# Designing a helical minibinder against a bacterial (4Fe-4S)-binding protein

A phenylalanine sat at the heart of the site on this bacterial (4Fe-4S)-binding protein, within reach of both helices of a 64-residue minibinder. It belonged to a helical stretch mixing hydrophobic side chains with lysines, and a nearby loop carried a glutamate and an arginine.

Target sequence: MNKTININMNKCDGDGICLTNCPNQVFELREITTDEYDSLNFLGKFKTKIKGRVKSFAVNFENCVECGLCIEKCHERAIQFI

Starting binder: SISDEDFEELLELHGDVKDTLDKQEKKKKDGKMSKDEEEDYKENKELYKLGKKVIKRYEERKNQ

Computed backbone of the complex, before any changes:
Amino acid sequence: MNKTININMNKCDGDGICLTNCPNQVFELREITTDEYDSLNFLGKFKTKIKGRVKSFAVNFENCVECGLCIEKCHERAIQFI
Amino acid sequence: SISDEDFEELLELHGDVKDTLDKQEKKKKDGKMSKDEEEDYKENKELYKLGKKVIKRYEERKNQ
Repeated sequence: MNKTININMNKCDGDGICLTNCPNQVFELREITTDEYDSLNFLGKFKTKIKGRVKSFAVNFENCVECGLCIEKCHERAIQFI
Repeated sequence: SISDEDFEELLELHGDVKDTLDKQEKKKKDGKMSKDEEEDYKENKELYKLGKKVIKRYEERKNQ
């Protein structure tokens, strides 16, 4: 278990593609908190204001088998292994 | 729906995106933009256009 999943919240638009394509249920959608919003850069804040506060979180990353489907399918280029 | 407080922040952020686009366009004209930077530029242009639509809808609702 040497890698984890990073989701760039400044790029994530919460479209649910990672949730739909992950066979191991690694991801969950939820609204970001006020503190999480305040931590975004201005582009992330702007994107959040126009597209919504719902974003994707890797809540079950222990289930990840590194298949890469979430990265391949994410049009926003928000997901990477780290 | 967007509250008045949210709209004021949106206007400020929209201006910041415009400033970023102006810098990106200058870098593109200079031929110094990488492949990743070109993708960011395309995404920021689309975001800016969406922001204009959101602002227009808010202004239309205020006039009713």

All structures and binding effects here came from computer modelling, with nothing measured. Each variant was built on, and ranked against, the best design so far, called the parent.

## The second helix and the target's loop

The first variant had tryptophan in place of Asp40, which formed a salt bridge with target Arg77, and methionine in place of Leu47, which lay against target Phe46 and Lys47. It ranked far lower than the start, and no reliable binding arrangement emerged. Tryptophan cannot replace a carboxylate's charge, a plausible cost, though the methionine may have contributed.

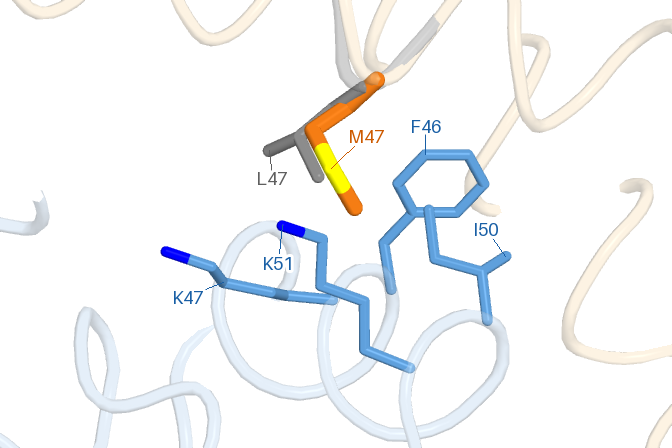
Methionine in place of Leu47, overlaid on the parent's pose near target Phe46, Lys47 and Ile50, with the old side chain gray, the new one orange and target residues blue. In every panel, a dashed line is a polar contact in that particular model; the discussion ignores those that don't recur across predictions.

Next came histidine in place of Thr20, which grazed target Phe42, and aspartate in place of Glu43, which paired with target Arg77 but sat near the like-charged target Glu76. This variant ranked higher and became the parent. His20 rested on target Phe42 and Leu43, while Asp43 kept both charged neighbors. The ring's added coverage was the more visible explanation, but neither change was tested alone.

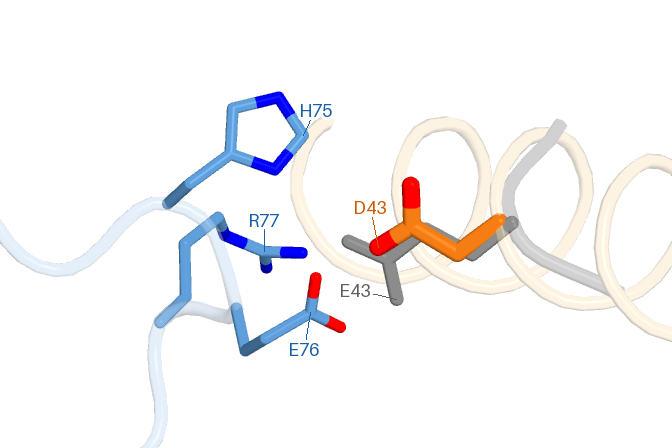
Aspartate in place of Glu43, beside target Glu76 and Arg77.

Glutamate in place of Asp16, a neighbor of target Phe42, was combined with tyrosine in place of Asp43, the partner of target Arg77. The pair ranked lower. Glu16 kept its contact, whereas Tyr43 leaned on target Lys47 and made no salt bridge. That lost attraction probably outweighed any relief from removing a negative charge near target Glu76.

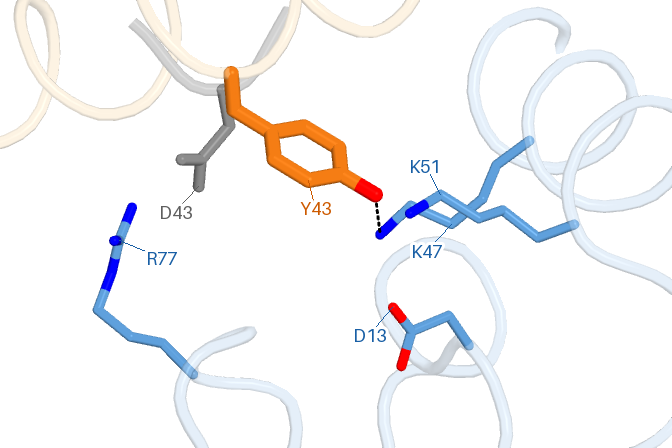
Tyrosine in place of Asp43, among target Lys47, Lys51 and Arg77.

## Around target Phe42, Phe46 and Lys49

Leu47 touched target Phe46, Lys47 and Ile50, and Val54 also met that isoleucine. With phenylalanine in place of Leu47 and alanine in place of Val54, the design ranked lower. Phe47 additionally reached target Lys51, but Ala54 hardly met target Ile50, and Leu10 lost touch with it. Thinner packing around the isoleucine may have been the cost.

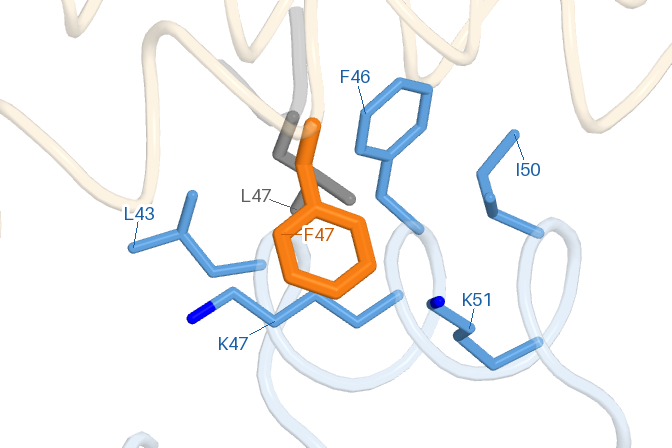
Phenylalanine in place of Leu47, facing target Phe46, Lys47, Ile50 and Lys51.

Glu9 hydrogen-bonded to target Tyr37 and formed a salt bridge with target Lys49, while Leu13 nestled against target Phe42, Lys45 and Phe46. Arginine in place of Glu9 and lysine in place of Leu13 gave a far lower ranking. The complex could not be placed with confidence, perhaps because positive charges now faced lysines and an aromatic patch.

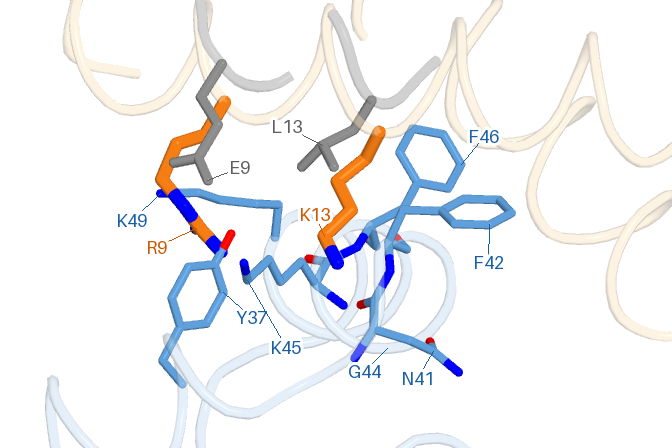
Lysine in place of Leu13 and arginine in place of Glu9, overlaid on the parent's pose near target Tyr37, Phe42, Phe46 and Lys49.

Another variant carried isoleucine in place of His20, which covered target Phe42 and Leu43, and tryptophan in place of Leu47, beside target Phe46, Lys47 and Ile50. It ranked below the parent. Trp47 spread further and hydrogen-bonded to target Glu76, and Glu39 gained a salt bridge to target Arg77. However, Ile20 missed target Leu43 and Val17 left target Phe42, suggesting that the bulky indole might have unsettled the first helix.

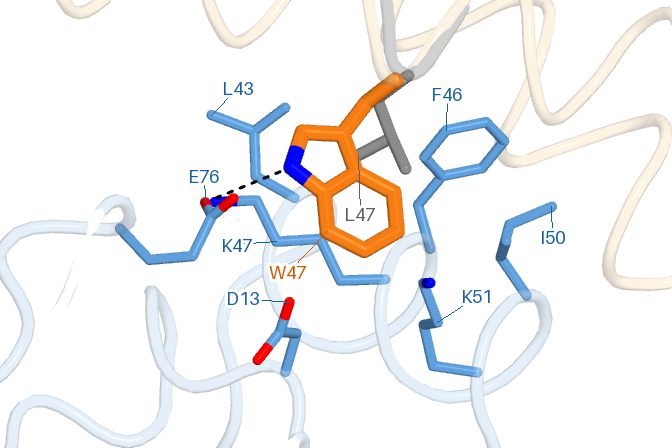
Tryptophan in place of Leu47, with target Phe46, Lys47, Ile50 and Glu76.

Both Asp6 and Glu9 formed salt bridges with target Lys49. Glutamate in place of Asp6, together with arginine in place of Glu9, ranked far lower. Neither new residue held a stable contact with the target. Since position 6 stayed acidic, charge reversal at position 9 was the likelier cause.

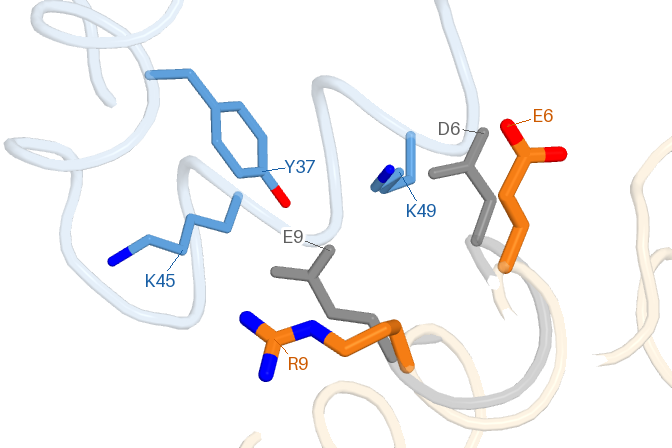
Arginine in place of Glu9 and glutamate in place of Asp6, near target Tyr37 and Lys49.

Arginine in place of His20, on target Phe42 and Leu43, came with aspartate in place of Tyr48, which only skimmed target Phe46. The ranking fell far below the parent's, with no dependable model of the complex. Arginine may have suited that hydrophobic edge poorly, or losing the tyrosine may have disturbed the binder's own packing.

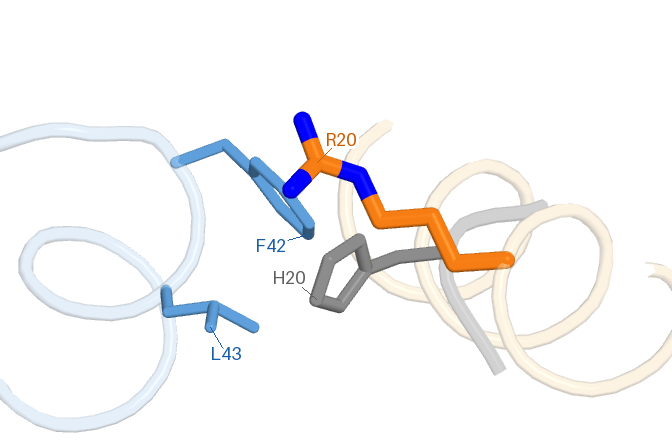
Arginine in place of His20, with target Phe42 and Leu43.

## Contacts at target Arg77 and Phe46

Glu25 had no lasting target contact, and Glu39 only brushed target Arg77. A variant with arginine in place of Glu25 and leucine in place of Glu39 ranked higher, and both changes were kept. Arg25 stayed clear of the target, while Leu39 settled against target Arg77. Arginine's long side chain offers a packing surface as well as a charge, which may explain the gain.

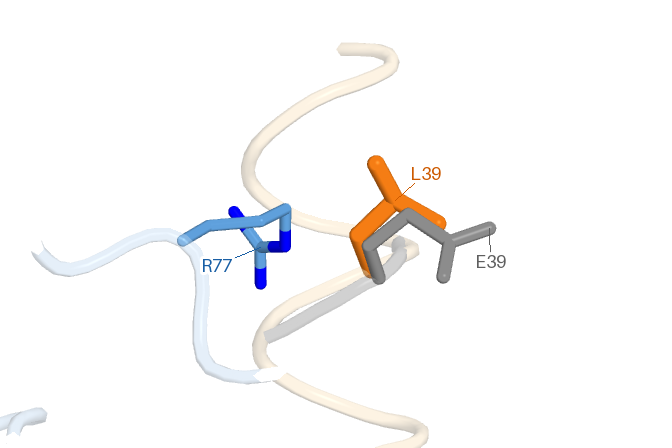
Leucine in place of Glu39, next to target Arg77.

Tyrosine in place of His14, which touched target Phe46, was paired with phenylalanine in place of Lys28, away from the interface. The result ranked above the parent and replaced it. Tyr14 kept the contact, Phe28 made none, and Val54 slipped off target Ile50. Tyrosine may have fitted target Phe46 better, but the contacts did not explain the improvement.

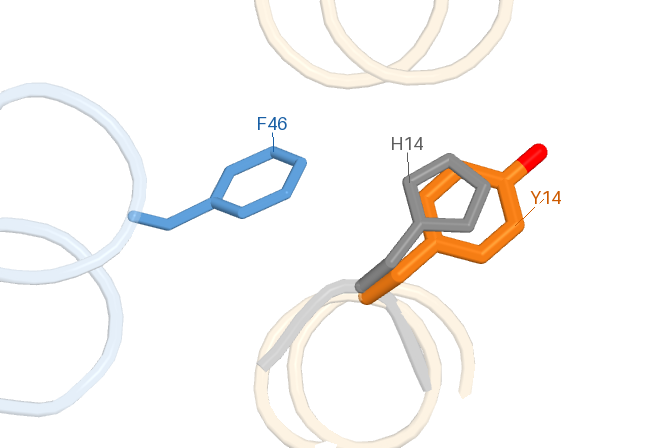
Tyrosine in place of His14, against target Phe46.

One variant combined isoleucine in place of Leu10, threonine in place of Leu13, methionine in place of Tyr14 and isoleucine in place of Val17. All the old residues touched target Phe46, and Leu13 and Val17 also met target Phe42. It ranked far lower. Contact with target Phe46 survived, but Thr13 no longer reached target Phe42 or Lys45, and Glu9 stopped packing against target Tyr37. Asp6 gained a salt bridge to target Arg53. Shortening position 13 was a plausible culprit, though not isolated.

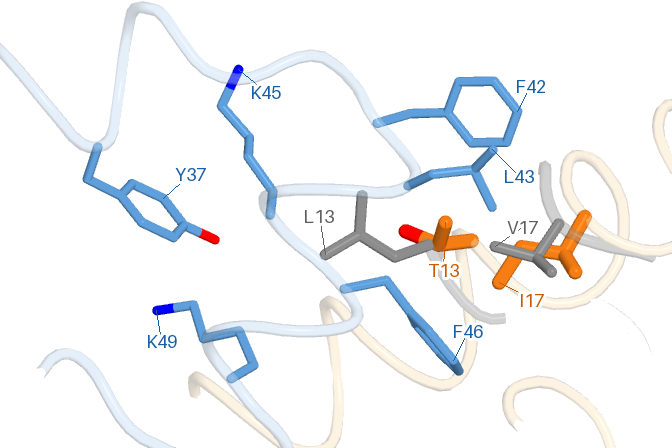
Isoleucine in place of Val17 and threonine in place of Leu13, near target Phe42, Leu43, Lys45 and Phe46.

Leu10 rested on target Phe46, and Leu39 lay along target Arg77, hydrogen-bonding to it through the backbone. Isoleucine in place of Leu10 with threonine in place of Leu39 ranked about level, so the parent stayed. Ile10 shifted to target Lys49, and Thr39 kept the packing without the hydrogen bond. Leu50 met target Lys51 and Val54 regained target Ile50, possibly offsetting the losses.

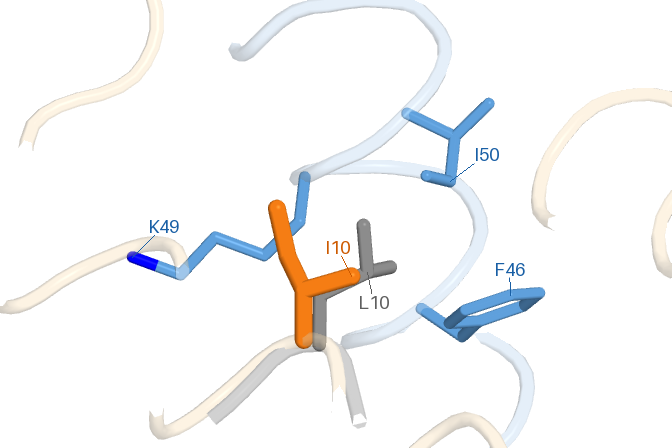
Isoleucine in place of Leu10, near target Phe46, Lys49 and Ile50.

Proline in place of Glu9, the partner of target Tyr37 and Lys49, came with tyrosine in place of Leu10, valine in place of Leu13 and histidine in place of Tyr14, all positions bordering target Phe46. This set ranked far below the parent. Pro9 made no stable contact, and the others touched only target Phe46. Besides dropping the acid and shortening position 13, the changes introduced a proline that could have distorted the helix.

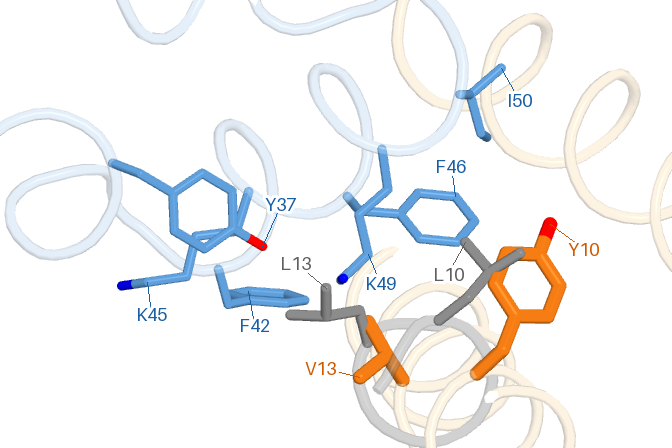
Valine in place of Leu13 and tyrosine in place of Leu10, around target Phe42, Lys45 and Phe46.

Leu10 and Leu47 met target Phe46 from opposite helices, the latter also touching target Lys47. With lysine in place of Leu10 and serine in place of Leu47, the ranking was far lower. Lys10 lay against the like-charged target Lys49, and Ser47 kept only target Phe46. Although His20 reached target Leu43, losing hydrophobic cover at the center probably mattered more.

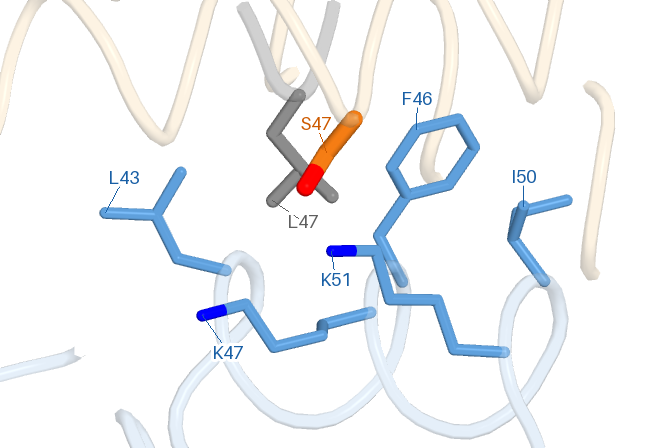
Serine in place of Leu47, facing target Phe46, Lys47 and Ile50.

Serine in place of Asp6 and asparagine in place of Glu9 altered the partners of target Lys49. The same variant had tyrosine in place of Leu13 and serine in place of Leu47, both beside target Phe46. It ranked far lower and yielded no convincing bound structure. Salt bridges and central packing were changed together, so blame could not be divided.

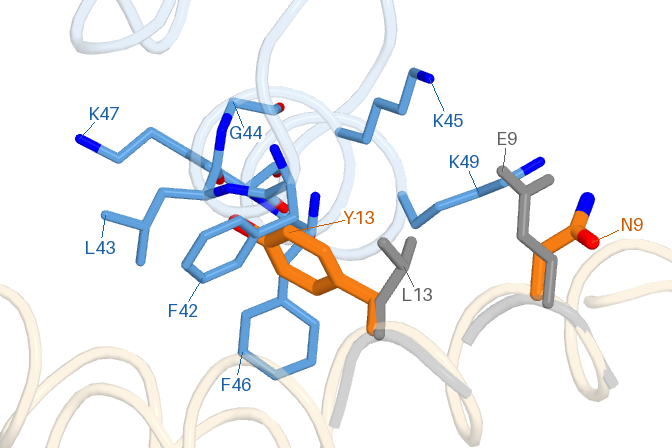
Tyrosine in place of Leu13 and asparagine in place of Glu9, overlaid on the parent's pose near target Phe42, Phe46 and Lys49.

## Target Ile50 and the rim

Asp16 lay on target Phe42, Leu50 grazed target Ile50 and Lys51, and Glu38 and Glu46 had no lasting target contacts. Methionine in place of Asp16, alanine in place of Glu38, arginine in place of Glu46 and methionine in place of Leu50 together ranked higher, giving a new parent. Met16 stayed on target Phe42, Met50 packed against target Ile50 and Lys51, and Arg46 formed a salt bridge with target Glu76. Ala38 remained clear. Hydrophobic cover and the new charge pair could both have helped.

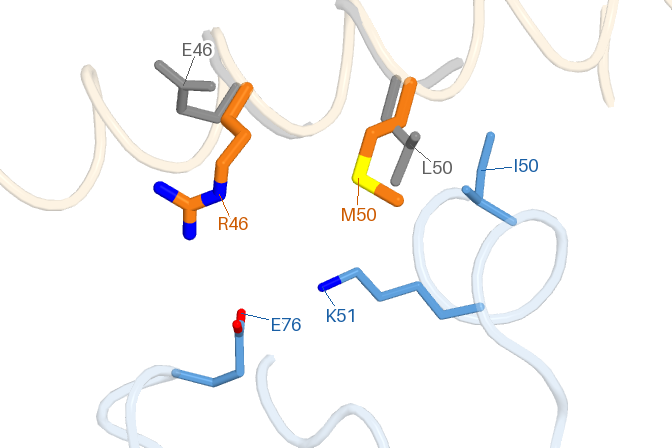
Methionine in place of Leu50 and arginine in place of Glu46, with target Ile50, Lys51 and Glu76.

Phenylalanine in place of Tyr48, at the fringe of target Phe46, accompanied lysine in place of Val54, on target Ile50. The ranking was essentially unchanged, and neither was adopted. Contacts stayed the same, suggesting that the hydroxyl was dispensable and that lysine's hydrocarbon stem could stand in for valine.

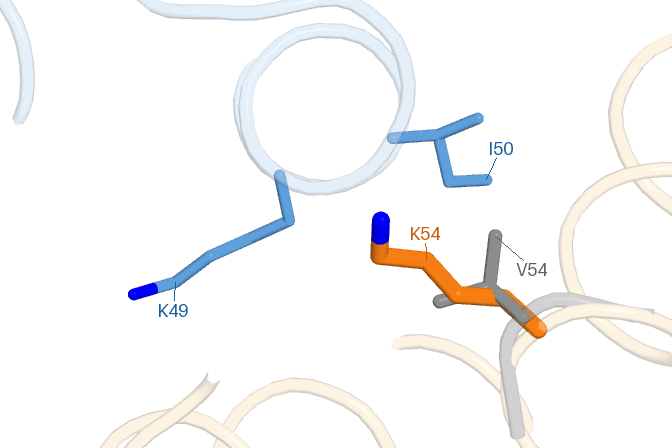
Lysine in place of Val54, near target Lys49 and Ile50.

Lysine in place of Val54, the neighbor of target Ile50, was also tried with arginine in place of Lys56, outside the interface. This variant ranked about even with the parent, which was retained. Lys54 again touched target Ile50 and Arg56 stayed away, consistent with a tolerant rim.

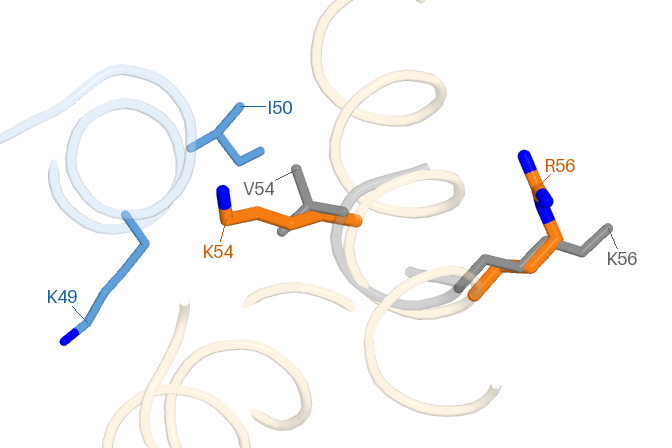
Lysine in place of Val54 and arginine in place of Lys56, with target Lys49 and Ile50.

Tyrosine in place of Glu9 and tryptophan in place of Tyr14 changed residues meeting target Tyr37, Lys49 and Phe46. Alongside came glutamine in place of Leu39, on target Arg77, and lysine in place of Arg46, the partner of target Glu76. The combination ranked far lower. Tyr9 still hydrogen-bonded to target Tyr37, and Trp14 and Gln39 kept their packing. However, positions 6, 9 and 46 all lost their salt bridges, a likely reason for the drop, and Leu47 left target Ile50.

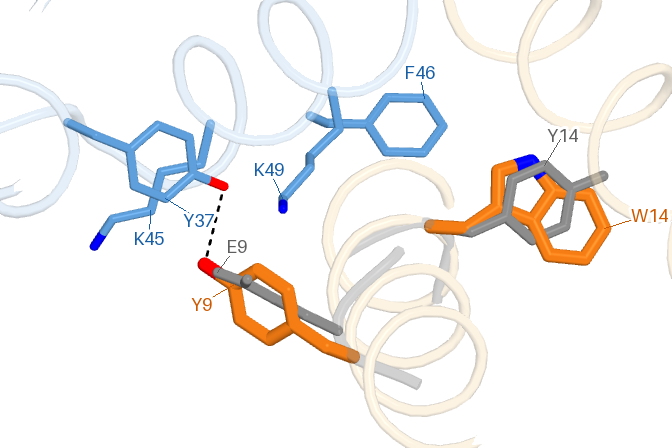
Tyrosine in place of Glu9 and tryptophan in place of Tyr14, near target Tyr37, Phe46 and Lys49.

## The whole interface

The best design was the parent that introduced Met16, Ala38, Arg46 and Met50, having inherited Tyr14, His20, Arg25, Phe28, Leu39 and Asp43. It ranked far higher than the start, with a confidently predicted interface.

Final binder: SISDEDFEELLELYGMVKDHLDKQRKKFKDGKMSKDEALDYKDNKRLYKMGKKVIKRYEERKNQ

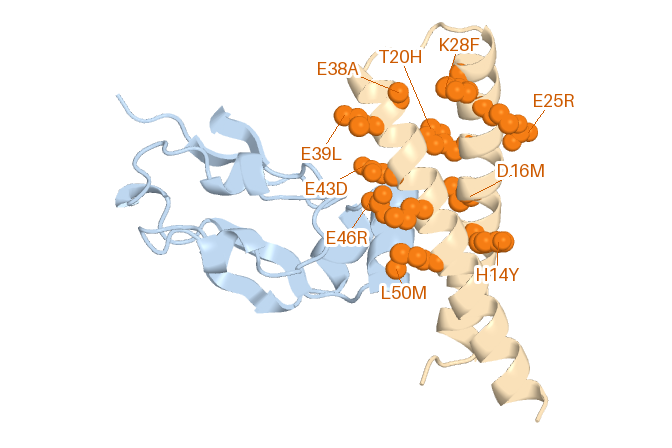
The final complex, with the target pale blue, the binder pale orange and side chains differing from the start as orange spheres.

The predictions favored a hydrophobic center, with binder Leu10, Leu13, Tyr14, Val17 and Leu47 surrounding target Phe46. Met16 and His20 added cover on target Phe42, as Met50 did on target Ile50. Every variant replacing Leu13 or Leu47 ranked lower, even when a bigger ring reached further, although other changes always came along.

Around that center, the predictions favored matched charges: Asp6 and Glu9 for target Lys49, Asp40 and Asp43 for target Arg77, and Arg46 for target Glu76. Asp40 also paired with target Lys11, and every variant lacking Glu9 ranked far lower. There was some latitude for isoleucine at binder position 10, threonine at 39, phenylalanine at 48 and lysine at 54. For predicted binding, the things to avoid were losing those acids, facing target Lys49 with positive charge, and giving the central leucines small, charged or bulky aromatic replacements.